# An antibody Fv against a DUF4325 domain-containing protein

A phenylalanine projects from a helix of this target, with aliphatic and polar side chains around it and acidic residues nearby. The protein, a DUF4325 domain-containing protein from Methanosphaera sp. rholeuAM74, is represented here by what may be a single domain. All structures and binding effects below were computed, and experiments might show otherwise.

Target sequence: MTIELKIVNYLDEYLISDKMAIALFNQIKNISDEKIIFDFTDVKHITPDFATQYVFIRENMAKNIEEINLTEEQKAIFMIAKIEL

Starting Fv: VH: DVQLQESGPSLVKPSQTLSLTCSVTGDSSTSGVWSWIRKFPGNRLEYMGYVGYLGSTLYNPSLKSRISITRDTSKNQYYLDLNSVTTEDTATYYCANKNLKYWGQGTLVTVSA VL: DIVLTQSPATLSVTPGNSVSLSCRASQSIIDALHWYQQKSHESPRLLIKAASTRLSGIPSRFSGSGSGTDFTLSINSVETEDFGMYFCQQALIRTLTFGGGTKLEIK

Co-folded model of the target and the binder:
Amino acid sequence: MTIELKIVNYLDEYLISDKMAIALFNQIKNISDEKIIFDFTDVKHITPDFATQYVFIRENMAKNIEEINLTEEQKAIFMIAKIEL
Amino acid sequence: DVQLQESGPSLVKPSQTLSLTCSVTGDSSTSGVWSWIRKFPGNRLEYMGYVGYLGSTLYNPSLKSRISITRDTSKNQYYLDLNSVTTEDTATYYCANKNLKYWGQGTLVTVSA
Amino acid sequence: DIVLTQSPATLSVTPGNSVSLSCRASQSIIDALHWYQQKSHESPRLLIKAASTRLSGIPSRFSGSGSGTDFTLSINSVETEDFGMYFCQQALIRTLTFGGGTKLEIK
């Protein structure tokens, strides 16, 4: 099954710290759906520190996670994080 | 198809800096994140930290004031410097890729007067 | 910091028997737990990632299970080549931590 979750409902419009990425995944840890779609609508800023921790967790877990509604700037920040990891 | 090899001194005196080199070869060797891990006598493993492709670093807080991990992209080499060592830093030191799938052979460093 | 507690510290087994190794996390790590084997004079070898995903080339007698805080590595019909150290490792927080290890030895 797939569930779609809006990021600002779990965090903030400003995603600035690695601790926020950890908190996100802790909040969704008990979701039984096989696929999670994170909706980044209304997110205003993502820092490299948040993005790197987010990508790290995503790549070290079995659950299928997809991101939607990223701005071009946000896509670039996540791409840089993937390169750094 | 990545190969890693640690090199450096096997004996270091207390209060000195332990300096090791990780040499990386193979396909994708120019991209990725490279880590240092050590294994103490008694089989305890400790993750020391990493350096990323763009030079970002993450260090174990227990080592933060003493550790430096750097890279030379032209040589595909990664370096560990650990300052002010004591006998408690005696361990086998490994370099590895970030997801710890590819490990070097390890090098034993003894800290002794 | 996430502390991983492995038990037992030493497990003696006759080849052919099956064993289970335990790893308990001090807080939930979802399924971000990896298992390693380290034989004498060798580097650690990644066996299982994300609690239950066996890496290519790892014999099917190795399996992993668990989520949250309690994880198990199972070895069905232990072979003589399996003796050595087994470590669990959390991969939720980028400052990775390892369990204290379980020594698997011949009975």

Numbering runs sequentially along each chain rather than following an antibody scheme. Binder residues are marked VH or VL, and all others belong to the target.

In the starting model, CDR-L3 lay against that phenylalanine, Phe56, while VL Arg94 formed salt bridges with Asp18 and Asp49. CDR-L1 covered Phe25, Lys29 and Met61. VH held the end of the target chain, Ile83 to Leu85.

## 1. VH V33A

VH Val33, in CDR-H1, rested against Leu85. With alanine in its place, computed binding went up, and the mutant became the running best. VH Ala33 kept the Leu85 contact and added a backbone-to-backbone hydrogen bond with Glu84, while VL His34 gained packing against Asn60. Removing the branched side chain probably let the two backbones approach more closely.

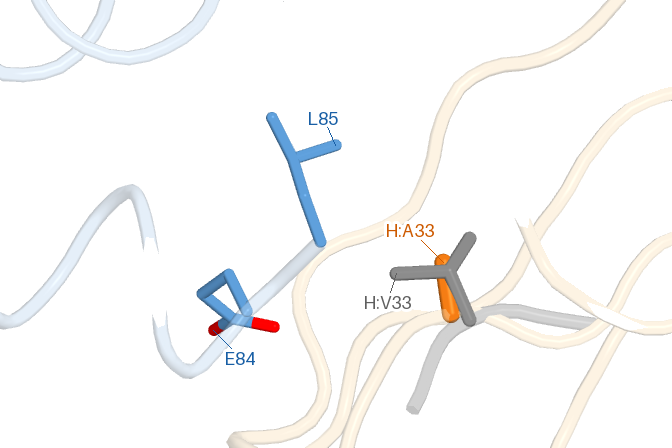
VH V33A beside target Glu84 and Leu85, with the old side chain in gray, the new one in orange and target residues in blue. In every panel, a dashed line is a polar contact in that particular model; only those that persist from model to model count as bonds in the text.

## 2. VL I93D

VL Ile93, in CDR-L3, leaned on Ile22. The aspartate mutant scored above the running best and replaced it. VL Asp93 still touched Ile22, and the backbone of neighbouring VL Arg94 gained a hydrogen bond to Gln53, although the salt bridge to Asp49 lapsed. A small adjustment of the loop may have helped, but the contacts do not clearly explain why an acid was preferred beside a hydrophobic residue.

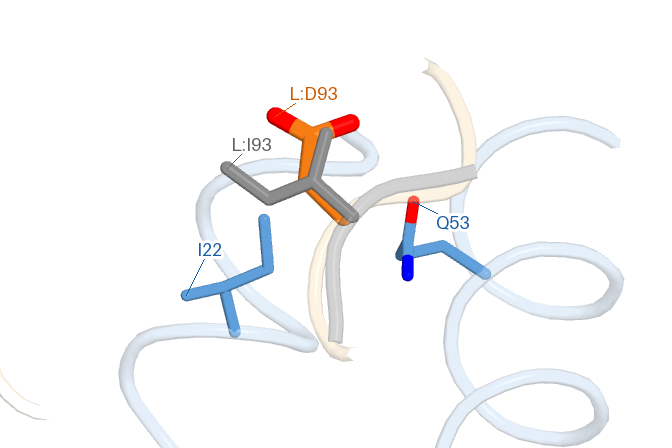
VL I93D with target Ile22 and Gln53.

## 3. VH Y53Q/L54R and VL A32L

In CDR-H2, VH Tyr53 and VH Leu54 both lay against Ile83 and Glu84 and hydrogen-bonded to Glu84 through their backbones. VL Ala32, in CDR-L1, only grazed Asn60. Predicted binding was improved, and all three swaps were carried forward.

VH Gln53 and VH Arg54 preserved the backbone bonds, which need no particular side chain. VL Leu32 reached both Asn60 and Met61, plausibly filling space that alanine had left empty. No swap was tested alone, so the credit cannot be assigned.

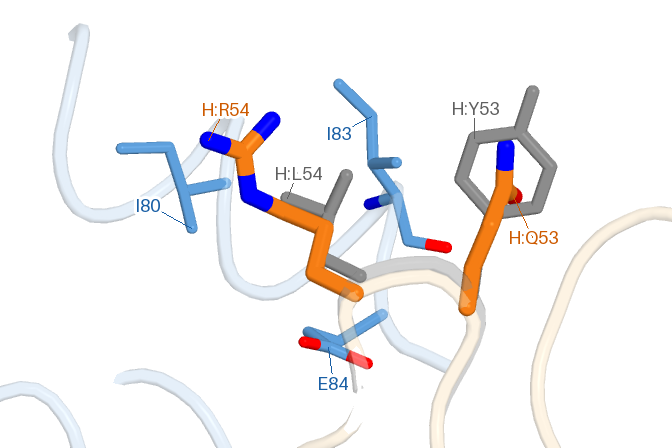
VH Y53Q/L54R with target Ile80, Ile83 and Glu84.

## 4. VH Y50D

VH Tyr50, in CDR-H2, made only light contact with Thr52 and Leu85. Computed binding went down with aspartate, and the swap was dropped. VH Asp50 had no lasting contact with the target, and VH Lys98 lost its packing on Leu85. The ring may have helped enclose that leucine, a role for which a short, charged side chain is poorly suited.

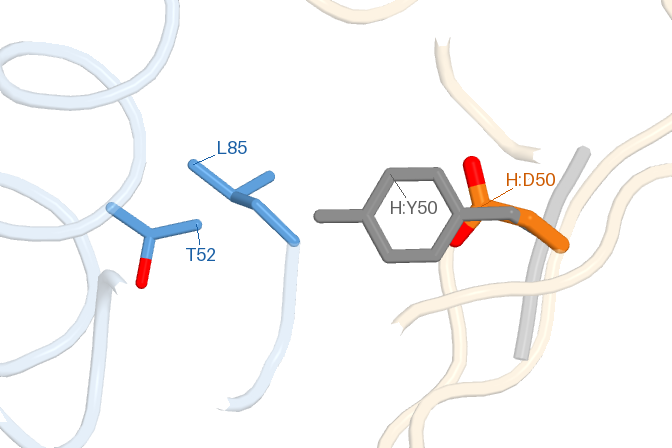
VH Y50D with target Thr52 and Leu85.

## 5. VH A33K

VH Ala33 touched Leu85 and shared a backbone hydrogen bond with Glu84. The lysine mutant scored below the running best and was set aside. VH Lys33 still met Leu85, but the bond to Glu84 was gone. Elsewhere, VH Lys98 gained a hydrogen bond to the Leu85 backbone, and VL Asp93 came close to the like-charged Asp18. As with valine, a side chain larger than alanine seems to have hindered the close approach to Glu84.

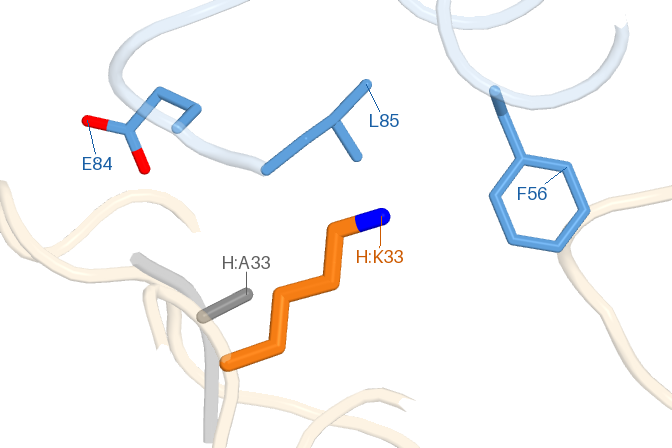
VH A33K with target Phe56, Glu84 and Leu85.

## 6. VL I30Y

VL Ile30, in CDR-L1, sat against Phe25 and Lys29. Tyrosine improved predicted binding and joined the running best. VL Tyr30 kept both contacts, extended to Met61 and hydrogen-bonded to the Phe25 backbone. Tyrosine probably suits this patch because its ring covers nonpolar surface while its hydroxyl can reach an exposed backbone group. Contacts with Glu84 also shifted, as VH Ser56 gained a backbone hydrogen bond and VH Ala33 lost its own.

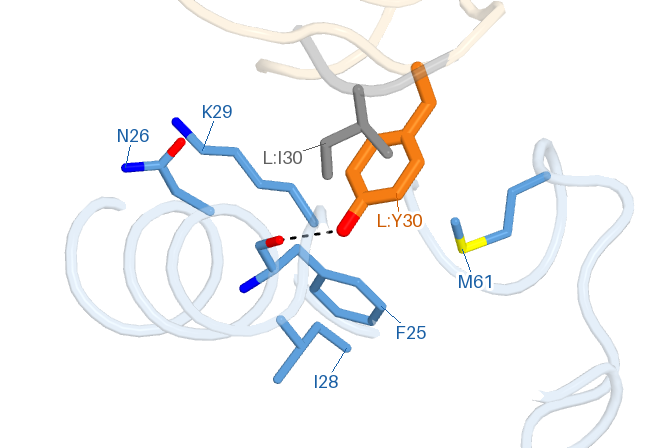
VL I30Y with target Phe25, Asn26, Ile28, Lys29 and Met61.

## 7. VL L55E

VL Leu55, in CDR-L2, had no persistent contact with the target. Predicted binding was essentially unchanged by glutamate, so the running best stood. VL Glu55 likewise stayed clear of the target, which probably explains the tolerance. The hydrogen bond from VH Lys98 to the Leu85 backbone disappeared at no evident cost.

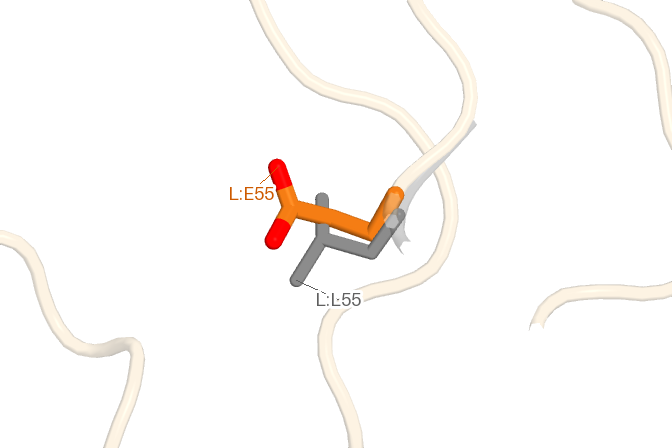
VL L55E, with no target residue near enough to be drawn.

## 8. VH A33K/R54Y and VL R94Q

VH Ala33 now just brushed Glu84, and VH Arg54 lay against Ile83 and Glu84. VL Arg94 paired with Asp18, ran along Thr52, Gln53 and Phe56, and bonded to Gln53 through its backbone. Computed binding went down sharply, and the mutant was discarded.

The Fv could not be placed reliably on the target, leaving no new contacts to interpret. Glutamine lacks the charge for a salt bridge, and VH A33K had already been unfavourable alone. Either could have contributed, as could the tyrosine.

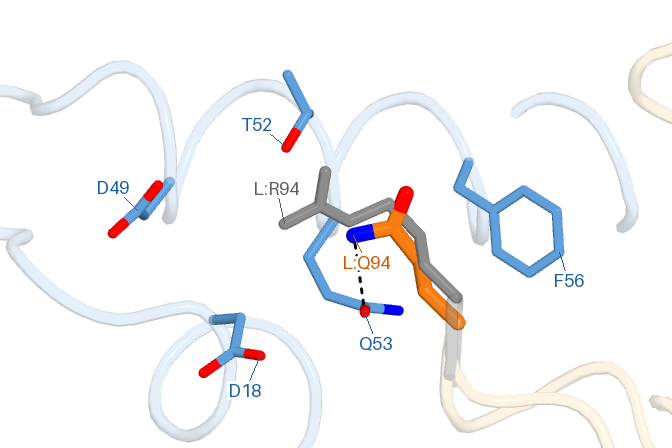
VL R94Q with target Asp18, Asp49, Thr52, Gln53 and Phe56.

## 9. VH R54L/K101E and VL L55E

VH Arg54 contacted Ile83 and Glu84, whereas VH Lys101 in CDR-H3 and VL Leu55 stood away from the target. This mutant scored above the running best, and all three swaps were kept.

VH Leu54, the starting residue restored, made the same contacts as arginine. VH Gln53 gained packing and a backbone-to-backbone hydrogen bond with Glu84, and neither new glutamate engaged the target. Since VL L55E had been neutral alone, the VH swaps are the likelier source of the gain. Leucine may fit better beside Ile83, but its effect cannot be separated from that of VH K101E.

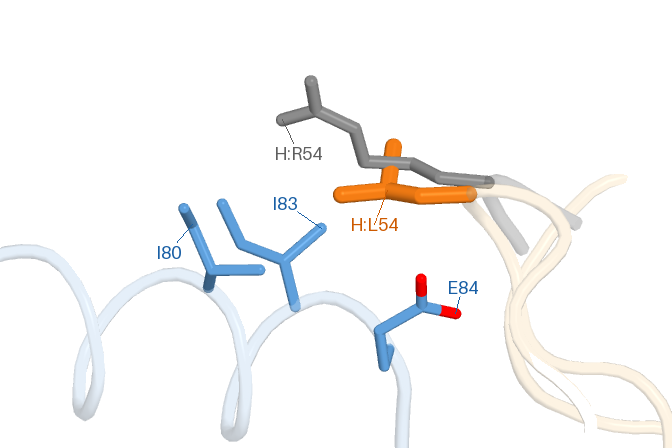
VH R54L with target Ile80, Ile83 and Glu84.

## 10. VL L32Y

VL Leu32 nestled against Asn60 and Met61. Tyrosine greatly reduced predicted binding and was not retained. The model gave no trustworthy arrangement of the complex. Alanine and leucine had both been accommodated, so the likely difficulty was a rigid ring too large for the space against the helix.

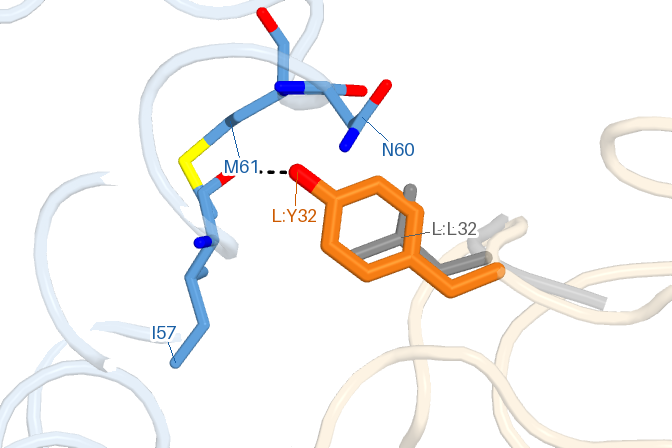
VL L32Y with target Ile57, Asn60 and Met61.

## 11. VH K98F

VH Lys98, in CDR-H3, lay against Phe56. The phenylalanine mutant scored about level with the running best, which kept its lysine. VH Phe98 touched both Phe56 and Leu85, and VH Tyr50 also closed on Leu85. The extra packing brought no net benefit, perhaps because the hydrocarbon portion of lysine already covered Phe56 adequately.

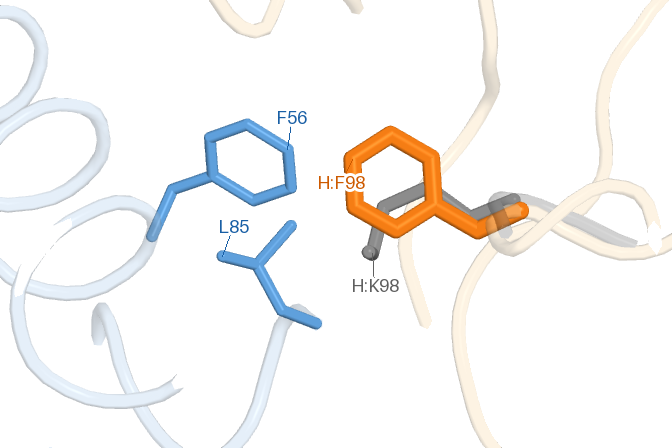
VH K98F with target Phe56 and Leu85.

## 12. VH A33L/K98N and VL R94P

VH Ala33 skimmed Glu84 and Leu85, and VH Lys98 touched Phe56. VL Arg94 bridged to both Asp18 and Asp49, besides contacting Thr52, Gln53 and Phe56. The mutant scored far below the running best and was dropped.

Its placement on the target was too uncertain to read. Proline removes both the positive charge and the backbone NH, leucine adds bulk where alanine had been preferred, and asparagine offers Phe56 less nonpolar surface. Any or all of these could account for the decline.

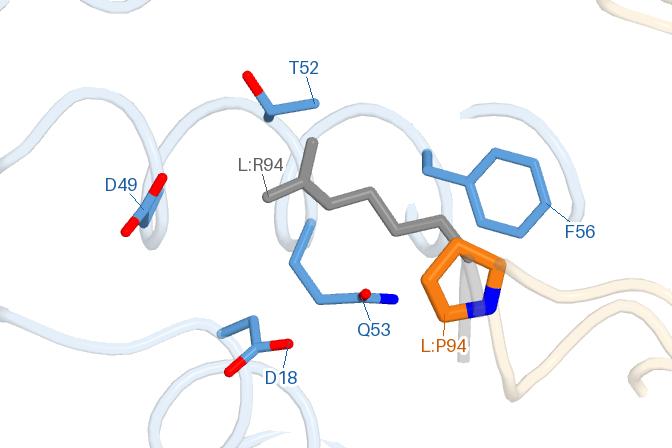
VL R94P with target Asp18, Asp49, Thr52, Gln53 and Phe56.

## 13. VL L96W

VL Leu96, in CDR-L3, made glancing contact with Phe56. With tryptophan, computed binding went down steeply, and leucine stayed. No dependable binding geometry emerged. This position typically lies near the junction of VH and VL, where an indole could crowd Phe56 or the adjoining loops. A light contact need not mean there is room to spare.

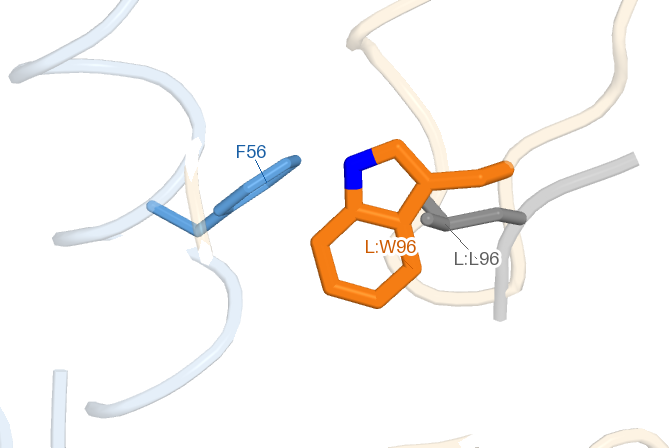
VL L96W with target Phe56.

## 14. VH G55A/N99A and VL Y30P

VH Gly55 and VH Asn99 only grazed Glu84 and Phe56, respectively. VL Tyr30 spanned Phe25, Lys29 and Met61 and bonded to the Phe25 backbone. Predicted binding was much reduced, and none of the swaps was kept.

VL Pro30 retained only Lys29, VH Ala55 still grazed Glu84, and VH Ala99 lost touch with the target. The VH Ser56 backbone bond to Glu84 and the VL Arg94 salt bridge to Asp49 also vanished, despite small gains elsewhere on VL. Losing the tyrosine is a plausible cause, though replacing glycine may also have strained CDR-H2.

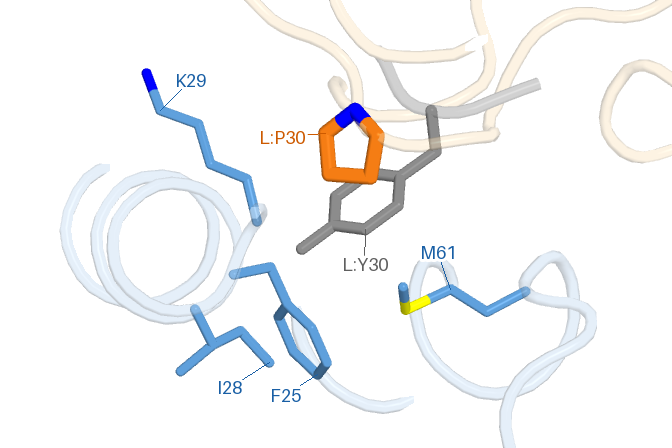
VL Y30P with target Phe25, Ile28, Lys29 and Met61.

## 15. VH Y50L and VL Y30L/D93Q

VH Tyr50 lightly touched Thr52 and Leu85, VL Tyr30 held the Phe25 patch, and VL Asp93 rested on Ile22. Computed binding went down by a wide margin, leaving the running best in place.

VL Leu30 met Phe25 and Asn26 but gave up the hydrogen bond, Lys29 and Met61. VL Gln93 left Ile22 and brushed Phe56, while VH Leu50 only skimmed Leu85. VH Lys98 gained a salt bridge to Glu59, but VH Gln53 lost its hold on Glu84. Weakened contacts at both ends of the site probably outweighed the gains, though no single swap can be blamed.

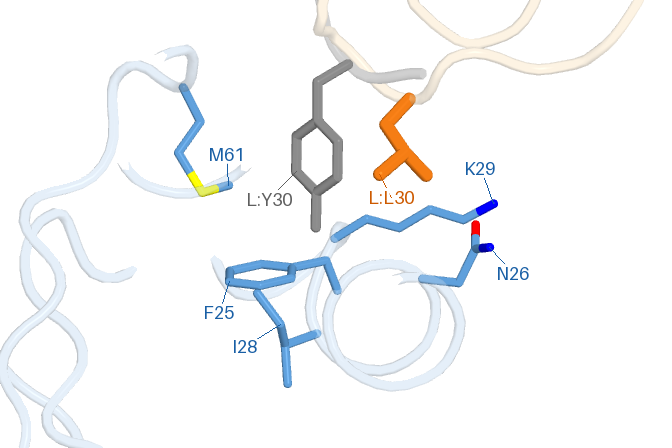
VL Y30L with target Phe25, Asn26, Ile28, Lys29 and Met61.

## The resulting design

Mutant 9 was the best overall, with a confidently modelled interface and predicted binding far above that of the start. It carried VH V33A/Y53Q/K101E and VL I30Y/A32L/L55E/I93D.

Final Fv: VH: DVQLQESGPSLVKPSQTLSLTCSVTGDSSTSGAWSWIRKFPGNRLEYMGYVGQLGSTLYNPSLKSRISITRDTSKNQYYLDLNSVTTEDTATYYCANKNLEYWGQGTLVTVSA VL: DIVLTQSPATLSVTPGNSVSLSCRASQSIYDLLHWYQQKSHESPRLLIKAASTRESGIPSRFSGSGSGTDFTLSINSVETEDFGMYFCQQALDRTLTFGGGTKLEIK

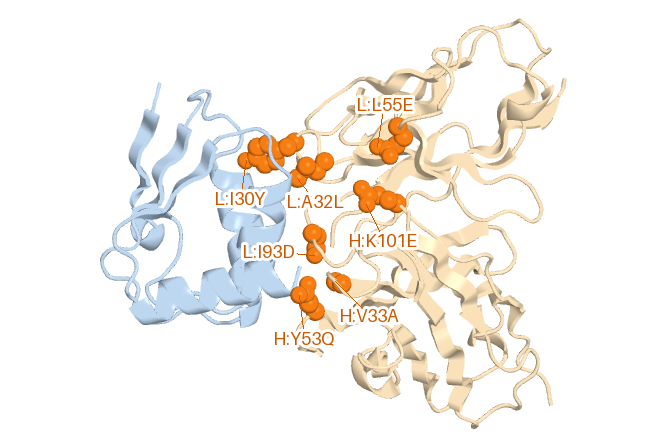
The whole final complex, with the target in pale blue, the binder in pale orange and side chains that differ from the start as orange spheres.

## What the target wants from a binder

At the centre, the predictions favor a long, positive side chain at VL 94, where arginine lay along Phe56 and reached Asp18 and Asp49. Both mutants lacking it fared very poorly, although each carried other swaps. Beside it, leucine at VL 92 contacted Ile57 and Gln53, aspartate was preferred to isoleucine at VL 93, and either lysine or phenylalanine served at VH 98.

On one flank, they favor tyrosine at VL 30 to cover Phe25, Lys29 and Met61 and bond to the target backbone, with a medium aliphatic residue at VL 32. On the other, they favor a small residue at VH 33, tyrosine at VH 50, and a CDR-H2 in which VH Gln53, VH Leu54 and VH Ser56 hold Glu84, largely through their backbones.

The predictions argue against large aromatics at VL 32 and VL 96, lysine at VH 33 and aspartate at VH 50. Less certainly, they also disfavor replacing VL Tyr30 or VL Arg94.